# Designing a minibinder for a Wallemia mellicola protein

The target is the DUF757-domain-containing protein of Wallemia mellicola.

Target sequence: MSVSAPAPKSFKAETAENLDDIEKQFAVKAVEQSDVYWNIITKIKPSLLKLTPIDDEIVESFKETFPELQGDNIIKLNEDDMKSPKGKEKWRNWIMKFEKKVEFYNFGTLLRTDATGEYDQFNTMFVTRMHFYAVEITRNRLGINDKIWEKAQASK

Starting minibinder: EDEAGLYFDELFNRQIRSSDNEELFEELAERFPPEHGDFPEERFRRRVRRLFRSRGSRFFRRRRRRR

Folding the sequences together gives this model.
């Protein structure tokens, strides 16, 4: 963008307090998104749930690039590994494959670190939407999240 | 998709598009994507934890607005 106008500059030239407020709103939006997802997986059997029009492509590509995360290894993630410099680089390279296929592919959202727990202050990671799809589609297809749905149905 | 013919990703997308801050969120995602090494992990962890604490207890919910 050859900026002939001050608009992008004025947008970034606002105070650091404005950026801080926007980061706070970003976190609020991520928490809200986790509420929406949680509500859905308590009402619809997760193993039958489709998250994107290209779930098959996402899962096959994820399985190919991250064989170490398949099967039971998807239940509890190792945050230190994923957030390490090497982990972030590997995830970034994989995520970029979907830049033109998934709208808002790299926006932040919340992922439960341990699939056996709920979203809470300790069982969350701030990740991209592609992390979320890779992990949650895999968890759903393996039936791992169905326990959440079963518990919610039993409480009724 | 499951109940209204919509995939779950469209619910996320609609939430972003309906935000008054979509342009700012796009810029933030470009500057500080969570997969980049300079993402402020500890700052966001604290923000998220605070939000969950306020949800889990009414004693913590919106107490700051009374001060």
């Amino acid at each position: 963008m050859s900026v002939s106008a001050p608009a992008p500059k004025s947008f970034k030239a606002e105070t650091a307090e404005n950026l801080d407020d926007i980061e706070k709103q970003f976190a609020v939006k991520a928490v809200e998104q986790s509420d929406v997802y949680w509500n859905i997986i308590t009402k619809i059997k997760p193993s039958l749930l489709k998250l994107t029009p290209i779930d098959d492509e996402i899962v096959e590509s994820f399985k190919e690039t991250f064989p170490e995360l398949q099967g039971d290894n998807i239940i509890k993630l190792n945050e230190d590994d994923m957030k390490s410099p090497k982990g972030k680089e590997k995830w970034r390279n994989w995520i970029m494959k979907f830049e033109k296929k998934v709208e808002f592919y790299n926006f932040g959202t919340l992922l439960r670190t341990d699939a056996t727990g709920e979203y809470d202050q300790f069982n969350t990671m701030f990740v991209t939407r592609m992390h979320f799809y890779a992990v949650e589609i895999t968890r759903n297809r393996l039936g791992i999240n169905d326990k959440i749905w079963e518990k919610a149905q039993a409480s009724k | 998709e499951d109940e209204a013919g919509l995939y779950f990703d469209e619910l996320f997308n609609r939430q972003i598009r309906s935000s008054d801050n979509e342009e700012l969120f796009e810029e933030l995602a470009e500057r500080f994507p969570p997969e980049h090494g300079d993402f402020p992990e500890e700052r966001f962890r604290r923000r998220v934890r605070r939000l969950f604490r306020s949800r889990g207890s009414r004693f913590f919910r919106r107490r700051r607005r009374r001060r």

All structures and binding effects here are computed rather than measured, and may be mistaken.

## Pro34→Tyr

What does Pro34→Tyr do in a loop of the starting binder, our first template? It is predicted to be harmless. Proline rests against target Phe126, Val127 and Thr128. Tyrosine keeps Thr128, reaches Lys83 and Lys88, and hydrogen-bonds to His131 and the Met82 backbone. Gains and losses seem to cancel, and the template stays.

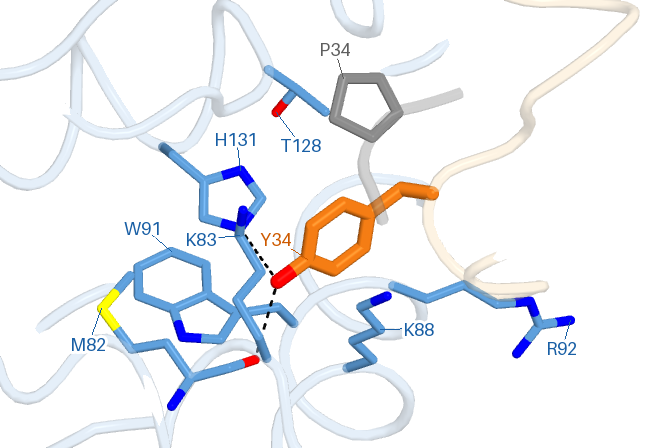
Pro34→Tyr near target Met82, Lys83, Thr128 and His131, with the old side chain gray, the new one orange and target residues blue. Throughout, dashed lines are the polar contacts of just the one model drawn; the discussion ignores those that don't recur across predictions.

## Glu27→Leu, Glu35→Gln, Glu41→Leu and Arg43→Phe

How does the binder respond to losing these four charges? The variant is far inferior by the score, and cannot be placed reliably on the target. In the template, Glu41 forms salt bridges with target Lys83 and Lys88, Arg43 pairs with target Glu23, Glu35 lies against target Arg92, and Glu27 has no lasting partner. Broken salt bridges are a plausible cause, but no substitution can be singled out.

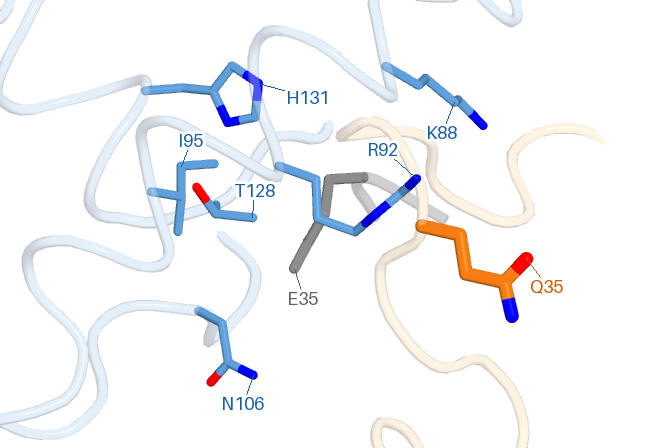
Glu35→Gln near target Lys88, Arg92 and Ile95, with the variant laid onto the template's pose.

## Arg45→Asp

What follows from reversing a charge in the binder's third helix? Arg45→Asp is predicted to weaken binding. Arginine forms a salt bridge with target Glu79, whereas a short, negative aspartate would be expected to repel it. The model finds no dependable arrangement for this variant, so that explanation remains an inference.

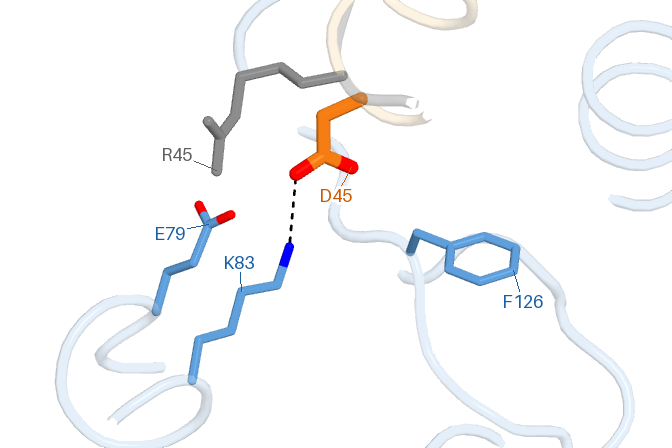
Arg45→Asp near target Glu79, Lys83 and Phe126.

## Glu22→Lys

And a charge reversal in the second helix? Glu22→Lys leaves the score about level. The glutamate only grazes target Phe104, and the lysine finds no regular partner. With no salt bridge at stake, the sign of the charge appears to matter little.

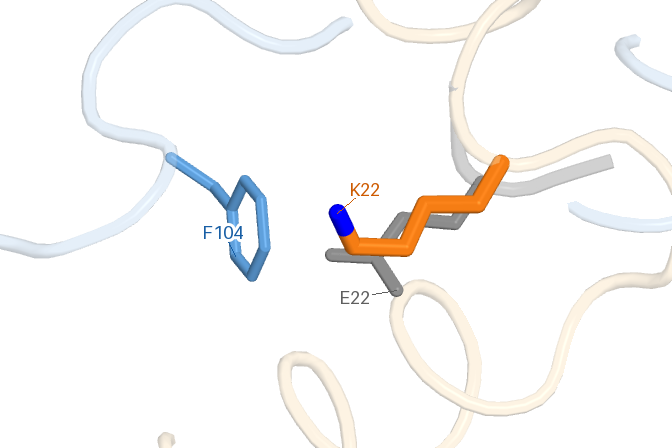
Glu22→Lys beside target Phe104.

## Asp2→Glu

Does lengthening an acidic side chain near the binder's N-terminus matter? Asp2→Glu is predicted to be harmless. Neither residue engages the target consistently, and the charge is preserved. A hydrogen bond appears far along the chain, from binder Arg53 to target Gln121, without a clear benefit.

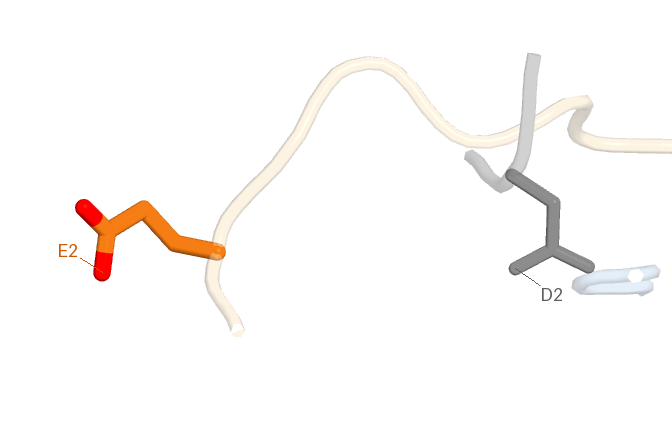
Asp2→Glu, with the old binder laid onto the new pose and no target residue near enough to draw.

## Val48→Ile

What does an extra carbon do in the binder's third helix? Val48→Ile is predicted to strengthen binding. Valine touches target Leu110, and isoleucine keeps that contact while extending to Ala27. The longer hydrophobic side chain probably fills the space between this target strand and helix more completely. This variant becomes the template.

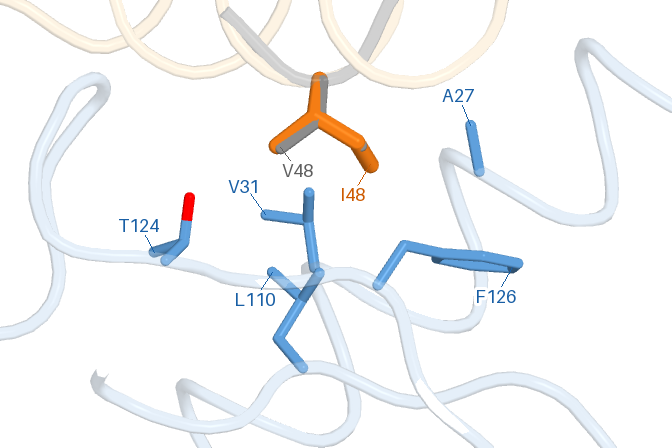
Val48→Ile among target Ala27, Val31, Leu110 and Phe126.

## Arg63→Leu

How does Arg63→Leu fare in the binder's fourth helix? By the score it is roughly equal to the template. Neither side chain stays in touch with the target, so leucine presumably has no surface to bury itself against. Elsewhere, binder Glu26 picks up target Phe104, but the template is unchanged.

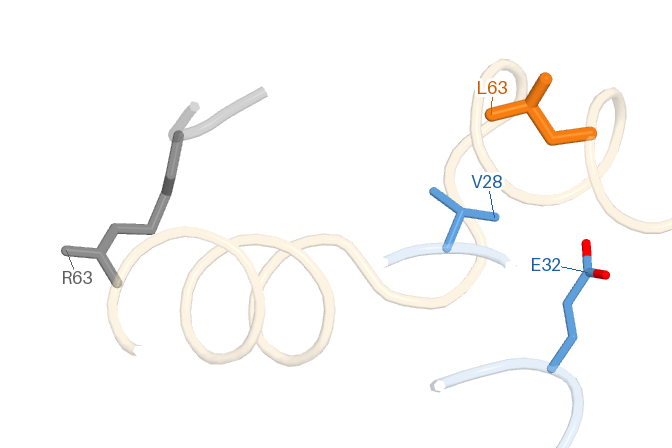
Arg63→Leu near target Val28 and Glu32, with the old binder laid onto the new pose.

## Glu26→Gln, Leu28→Val, Ile48→Leu and Leu51→Ile

What do four conservative substitutions across the second and third helices add up to? The variant is superior by the score and becomes the template, with all four carried forward.

Binder Gln26 lies against target Phe107 as the glutamate did. The smaller Val28 gives up target Leu19, Ile22 and Glu23, keeps Phe26 and gains Phe126. Leu48 only brushes its target neighbors, including Ala27 and Leu110, while Ile51 retains target Ala27, Val28 and Val31. Elsewhere, binder Gln15 gains a hydrogen bond to target Gln33, though binder Asp9 and Asn21 lose theirs to target Arg129 and Gln25. The helices may fit better overall, but the credit belongs to the set.

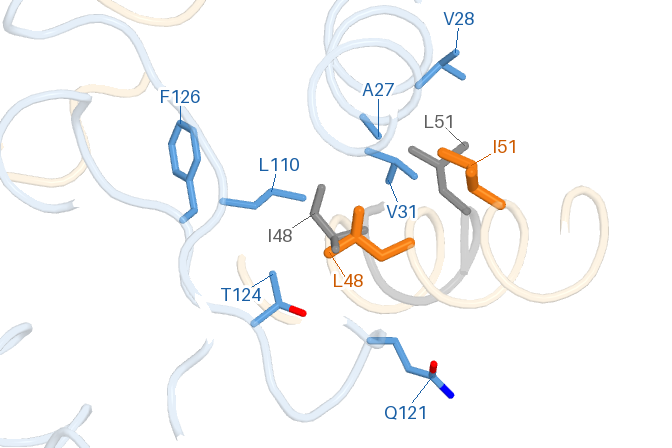
Ile48→Leu and Leu51→Ile beside target Ala27, Val28, Val31 and Leu110.

## Asp9→Gly, Leu11→Lys, Asn21→Gln and Ile51→Val

What happens when these substitutions are spread over three binder helices? Together they are predicted to be harmless. Gly9 loses the aspartate's contacts with target Thr52 and Tyr133 but keeps the hydrogen bond to Leu51, which joins backbone to backbone and needs no side chain. Lys11 touches target Ile40 where leucine touched Val36. Gln21 still meets target Lys29, and Val51 keeps the isoleucine's partners. Opposing effects could be hidden here, and none of the four is kept.

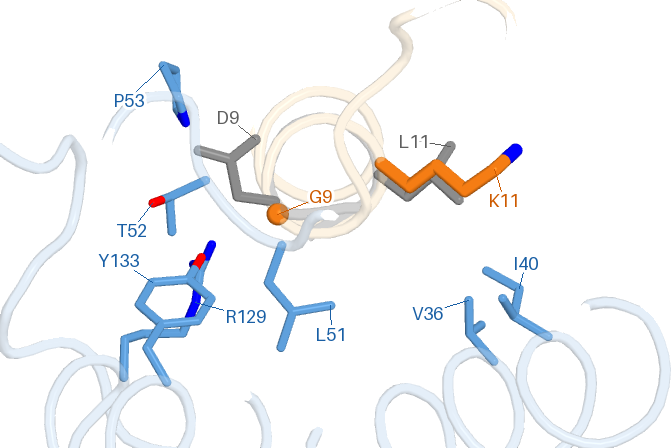
Asp9→Gly and Leu11→Lys near target Val36, Ile40, Leu51, Thr52 and Tyr133.

## Phe25→Asp

How does an acid compare with an aromatic ring in the binder's second helix? Phe25→Asp is predicted to be harmful. The ring nestles among target Phe26, Lys29, Gln33 and Phe107, while aspartate offers only a salt bridge to Lys29. That charge pair apparently cannot repay the loss of broad nonpolar contact.

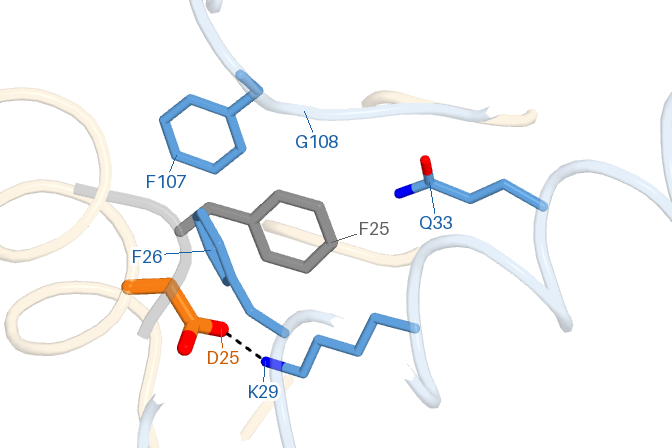
Phe25→Asp among target Phe26, Lys29, Gln33 and Phe107.

## Glu35→Gln

What does this loop substitution do on its own? Glu35→Gln makes no real difference to the score. Both residues lie along target Arg92 and share a backbone hydrogen bond with it, which needs no negative charge. This suggests that the other substitutions drove the earlier decline of the variant containing Gln35, although the template has since changed.

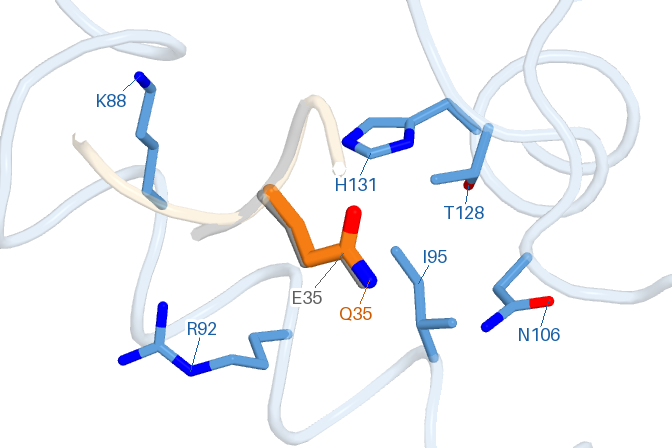
Glu35→Gln near target Lys88, Arg92 and Ile95.

## Pro33→Phe

What comes of putting phenylalanine at the end of the binder's second helix? Pro33→Phe is predicted to strengthen binding, and the variant becomes the template. Proline has no sustained contact, whereas the new ring settles against target Arg92, Ile95, Met96, Tyr105 and Asn106. Its neighbors adjust: binder Phe32 takes over target Phe126 and Val127 from Pro34, and binder Ala29 reaches target Asn106. Covering this partly hydrophobic patch probably explains the gain, perhaps helped by a backbone freed from proline's constraint.

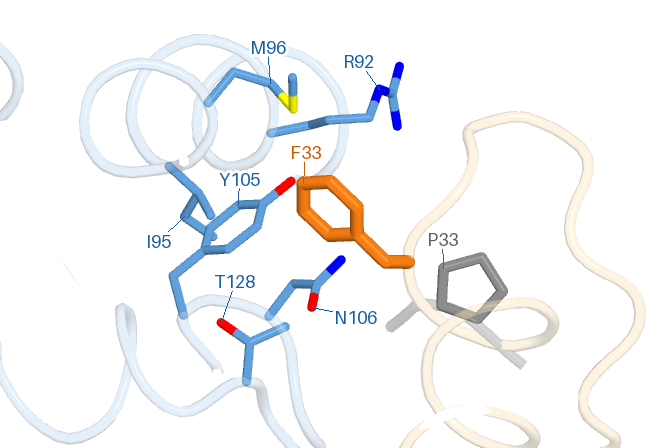
Pro33→Phe among target Arg92, Ile95, Met96, Tyr105 and Asn106.

## Arg66→Leu

Does the binder's penultimate residue influence the result? Arg66→Leu is predicted to be harmless. Neither residue forms a persistent contact with the target. As at binder position 63, a hydrophobic side chain seems to add nothing without a partner, so the arginine stays.

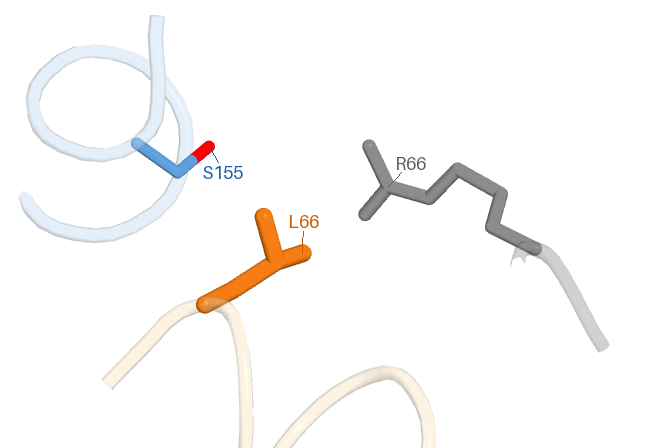
Arg66→Leu near target Ser155, with the old binder laid onto the new pose.

## Phe52→Leu

What is the effect of exchanging one hydrophobic residue for another in the third helix? Phe52→Leu is predicted to weaken binding sharply. The ring spans target Val31, Leu110, Tyr119, Asp120, Gln121 and Thr124. Leucine keeps the others but no longer reaches Leu110 or Tyr119. The pocket seems to need the size and flat shape of the ring as well as its hydrophobicity.

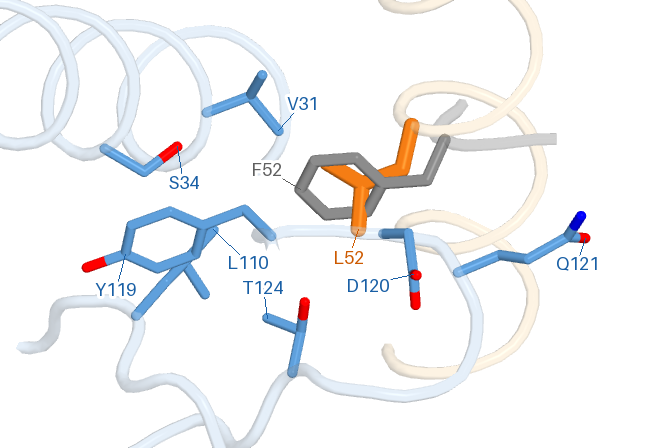
Phe52→Leu among target Val31, Leu110, Tyr119, Gln121 and Thr124.

## Glu27→Asp

What if an acid in the binder's second helix is shortened? Glu27→Asp scores about the same as the template. Glutamate leans on target Ile22, and aspartate only skims it. A charged side chain is a poor partner for isoleucine, so that contact probably contributes little.

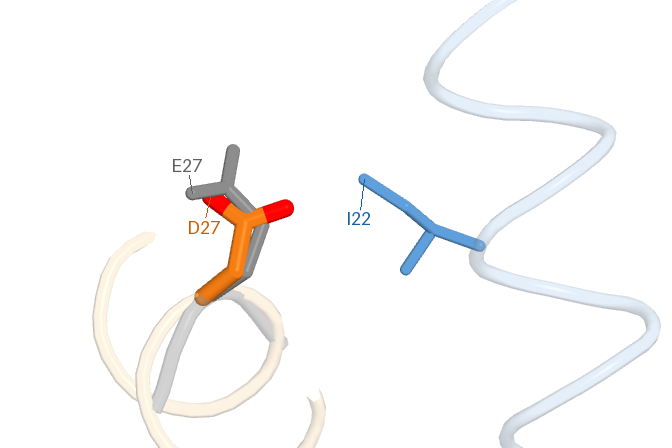
Glu27→Asp beside target Ile22.

## Leu24→Phe

How does a larger side chain suit position 24 in the same helix? Leu24→Phe is far inferior by the score. The ring keeps leucine's contacts with target Ile22, Gln25 and Phe26 and adds Lys29. However, binder Asn21 loses target Lys29, binder Phe25 loses target Gln33, and binder Val28 loses target Phe126. The added bulk may unseat these neighbors, though the contacts do not fully explain so large a drop.

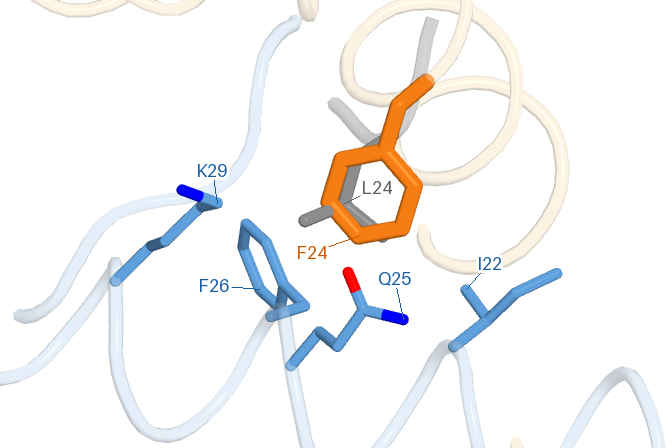
Leu24→Phe beside target Ile22, Gln25, Phe26 and Lys29.

## Ile16→Phe

What does an aromatic ring do in the binder's first helix at position 16? Ile16→Phe is predicted to be very harmful. Isoleucine sits against target Phe104 and Phe107. Phenylalanine also reaches Phe26 and Lys29, but the binder shifts, and its Asn21, Leu24 and Phe25 lose target Lys29, Phe26 and Gln33, respectively. Binder Glu41 also ends up near the like-charged target Glu79. The ring likely intrudes on space that the second helix needs.

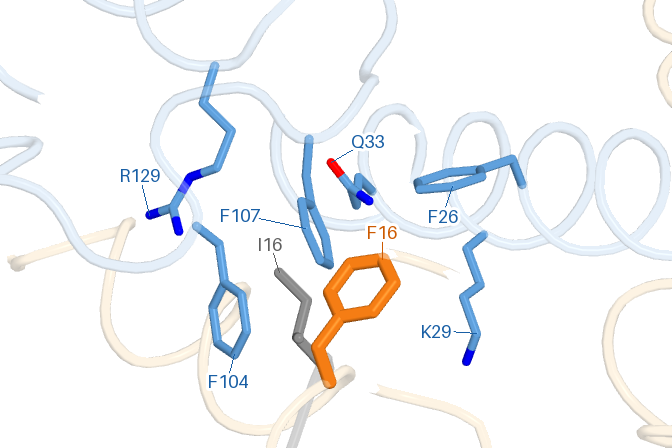
Ile16→Phe among target Phe26, Lys29, Phe104 and Phe107.

## Phe12→Tyr, Glu22→Tyr, Phe25→Leu and Phe44→Trp

What results from rearranging the aromatic residues of three binder helices? The variant is predicted to weaken binding greatly, and yields no trustworthy model of the complex. In the template, Phe12 meets target Gln33, Arg129 and Phe132, while Phe44 meets target Glu23, Phe26, Ala27 and Phe126. A hydroxyl or a larger ring could crowd these sites. Leu25 removes the ring between target Phe26 and Phe107, and Tyr22 adds bulk beside target Phe104. Their separate effects are unknown.

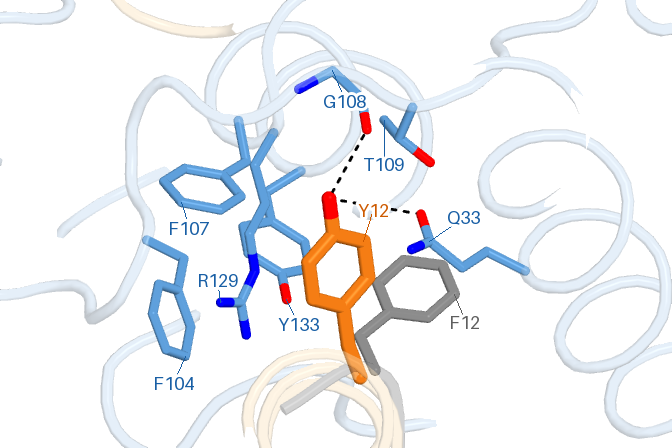
Phe12→Tyr near target Gln33, Phe107, Arg129 and Tyr133.

## What this target wants from a binder

The best design is the Pro33→Phe variant, which also carries Glu26→Gln, Leu28→Val, Val48→Leu and Leu51→Ile. It is far superior to the starting binder by the score, and its interface is modelled with confidence.

Final sequence: EDEAGLYFDELFNRQIRSSDNEELFQEVAERFFPEHGDFPEERFRRRLRRIFRSRGSRFFRRRRRRR

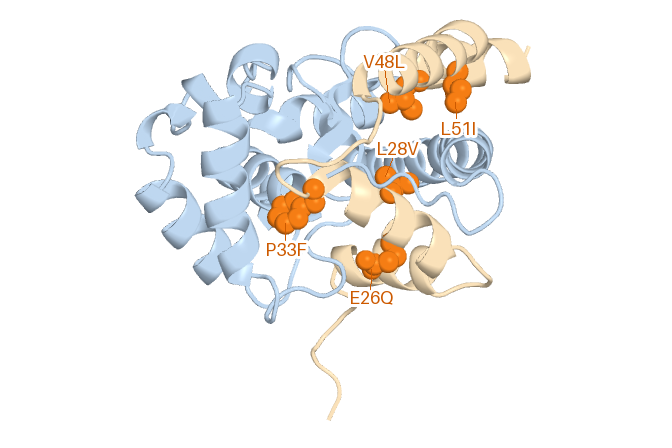
The final complex, with the target pale blue, the binder pale orange and side chains that differ from the start shown as orange spheres.

The predictions favor phenylalanine at three binder positions: 25, between target Phe26 and Phe107; 33, against target Ile95, Met96 and Tyr105; and 52, reaching target Leu110 and Tyr119. Binder Phe8, Phe12 and Phe44 also sit in the interface, though none is tested alone.

Between the rings, the predictions favor moderately sized aliphatic side chains: Ile16 against target Phe104 and Phe107, Leu24 against target Ile22 and Phe26, and leucine or isoleucine at binder positions 48 and 51, near target Ala27. They also favor keeping binder Arg45 opposite target Glu79 and, less certainly, the salt bridges of binder Glu41 and Arg43. Binder positions 2, 22, 27, 34, 35, 63 and 66 tolerate the single substitutions tried.

The changes to avoid, by these predictions, are phenylalanine at binder positions 16 and 24, an acid at 25 or 45, and shrinking Phe52 to leucine. Added bulk is favored where it fills unused space and leaves the binder's helices seated on the target.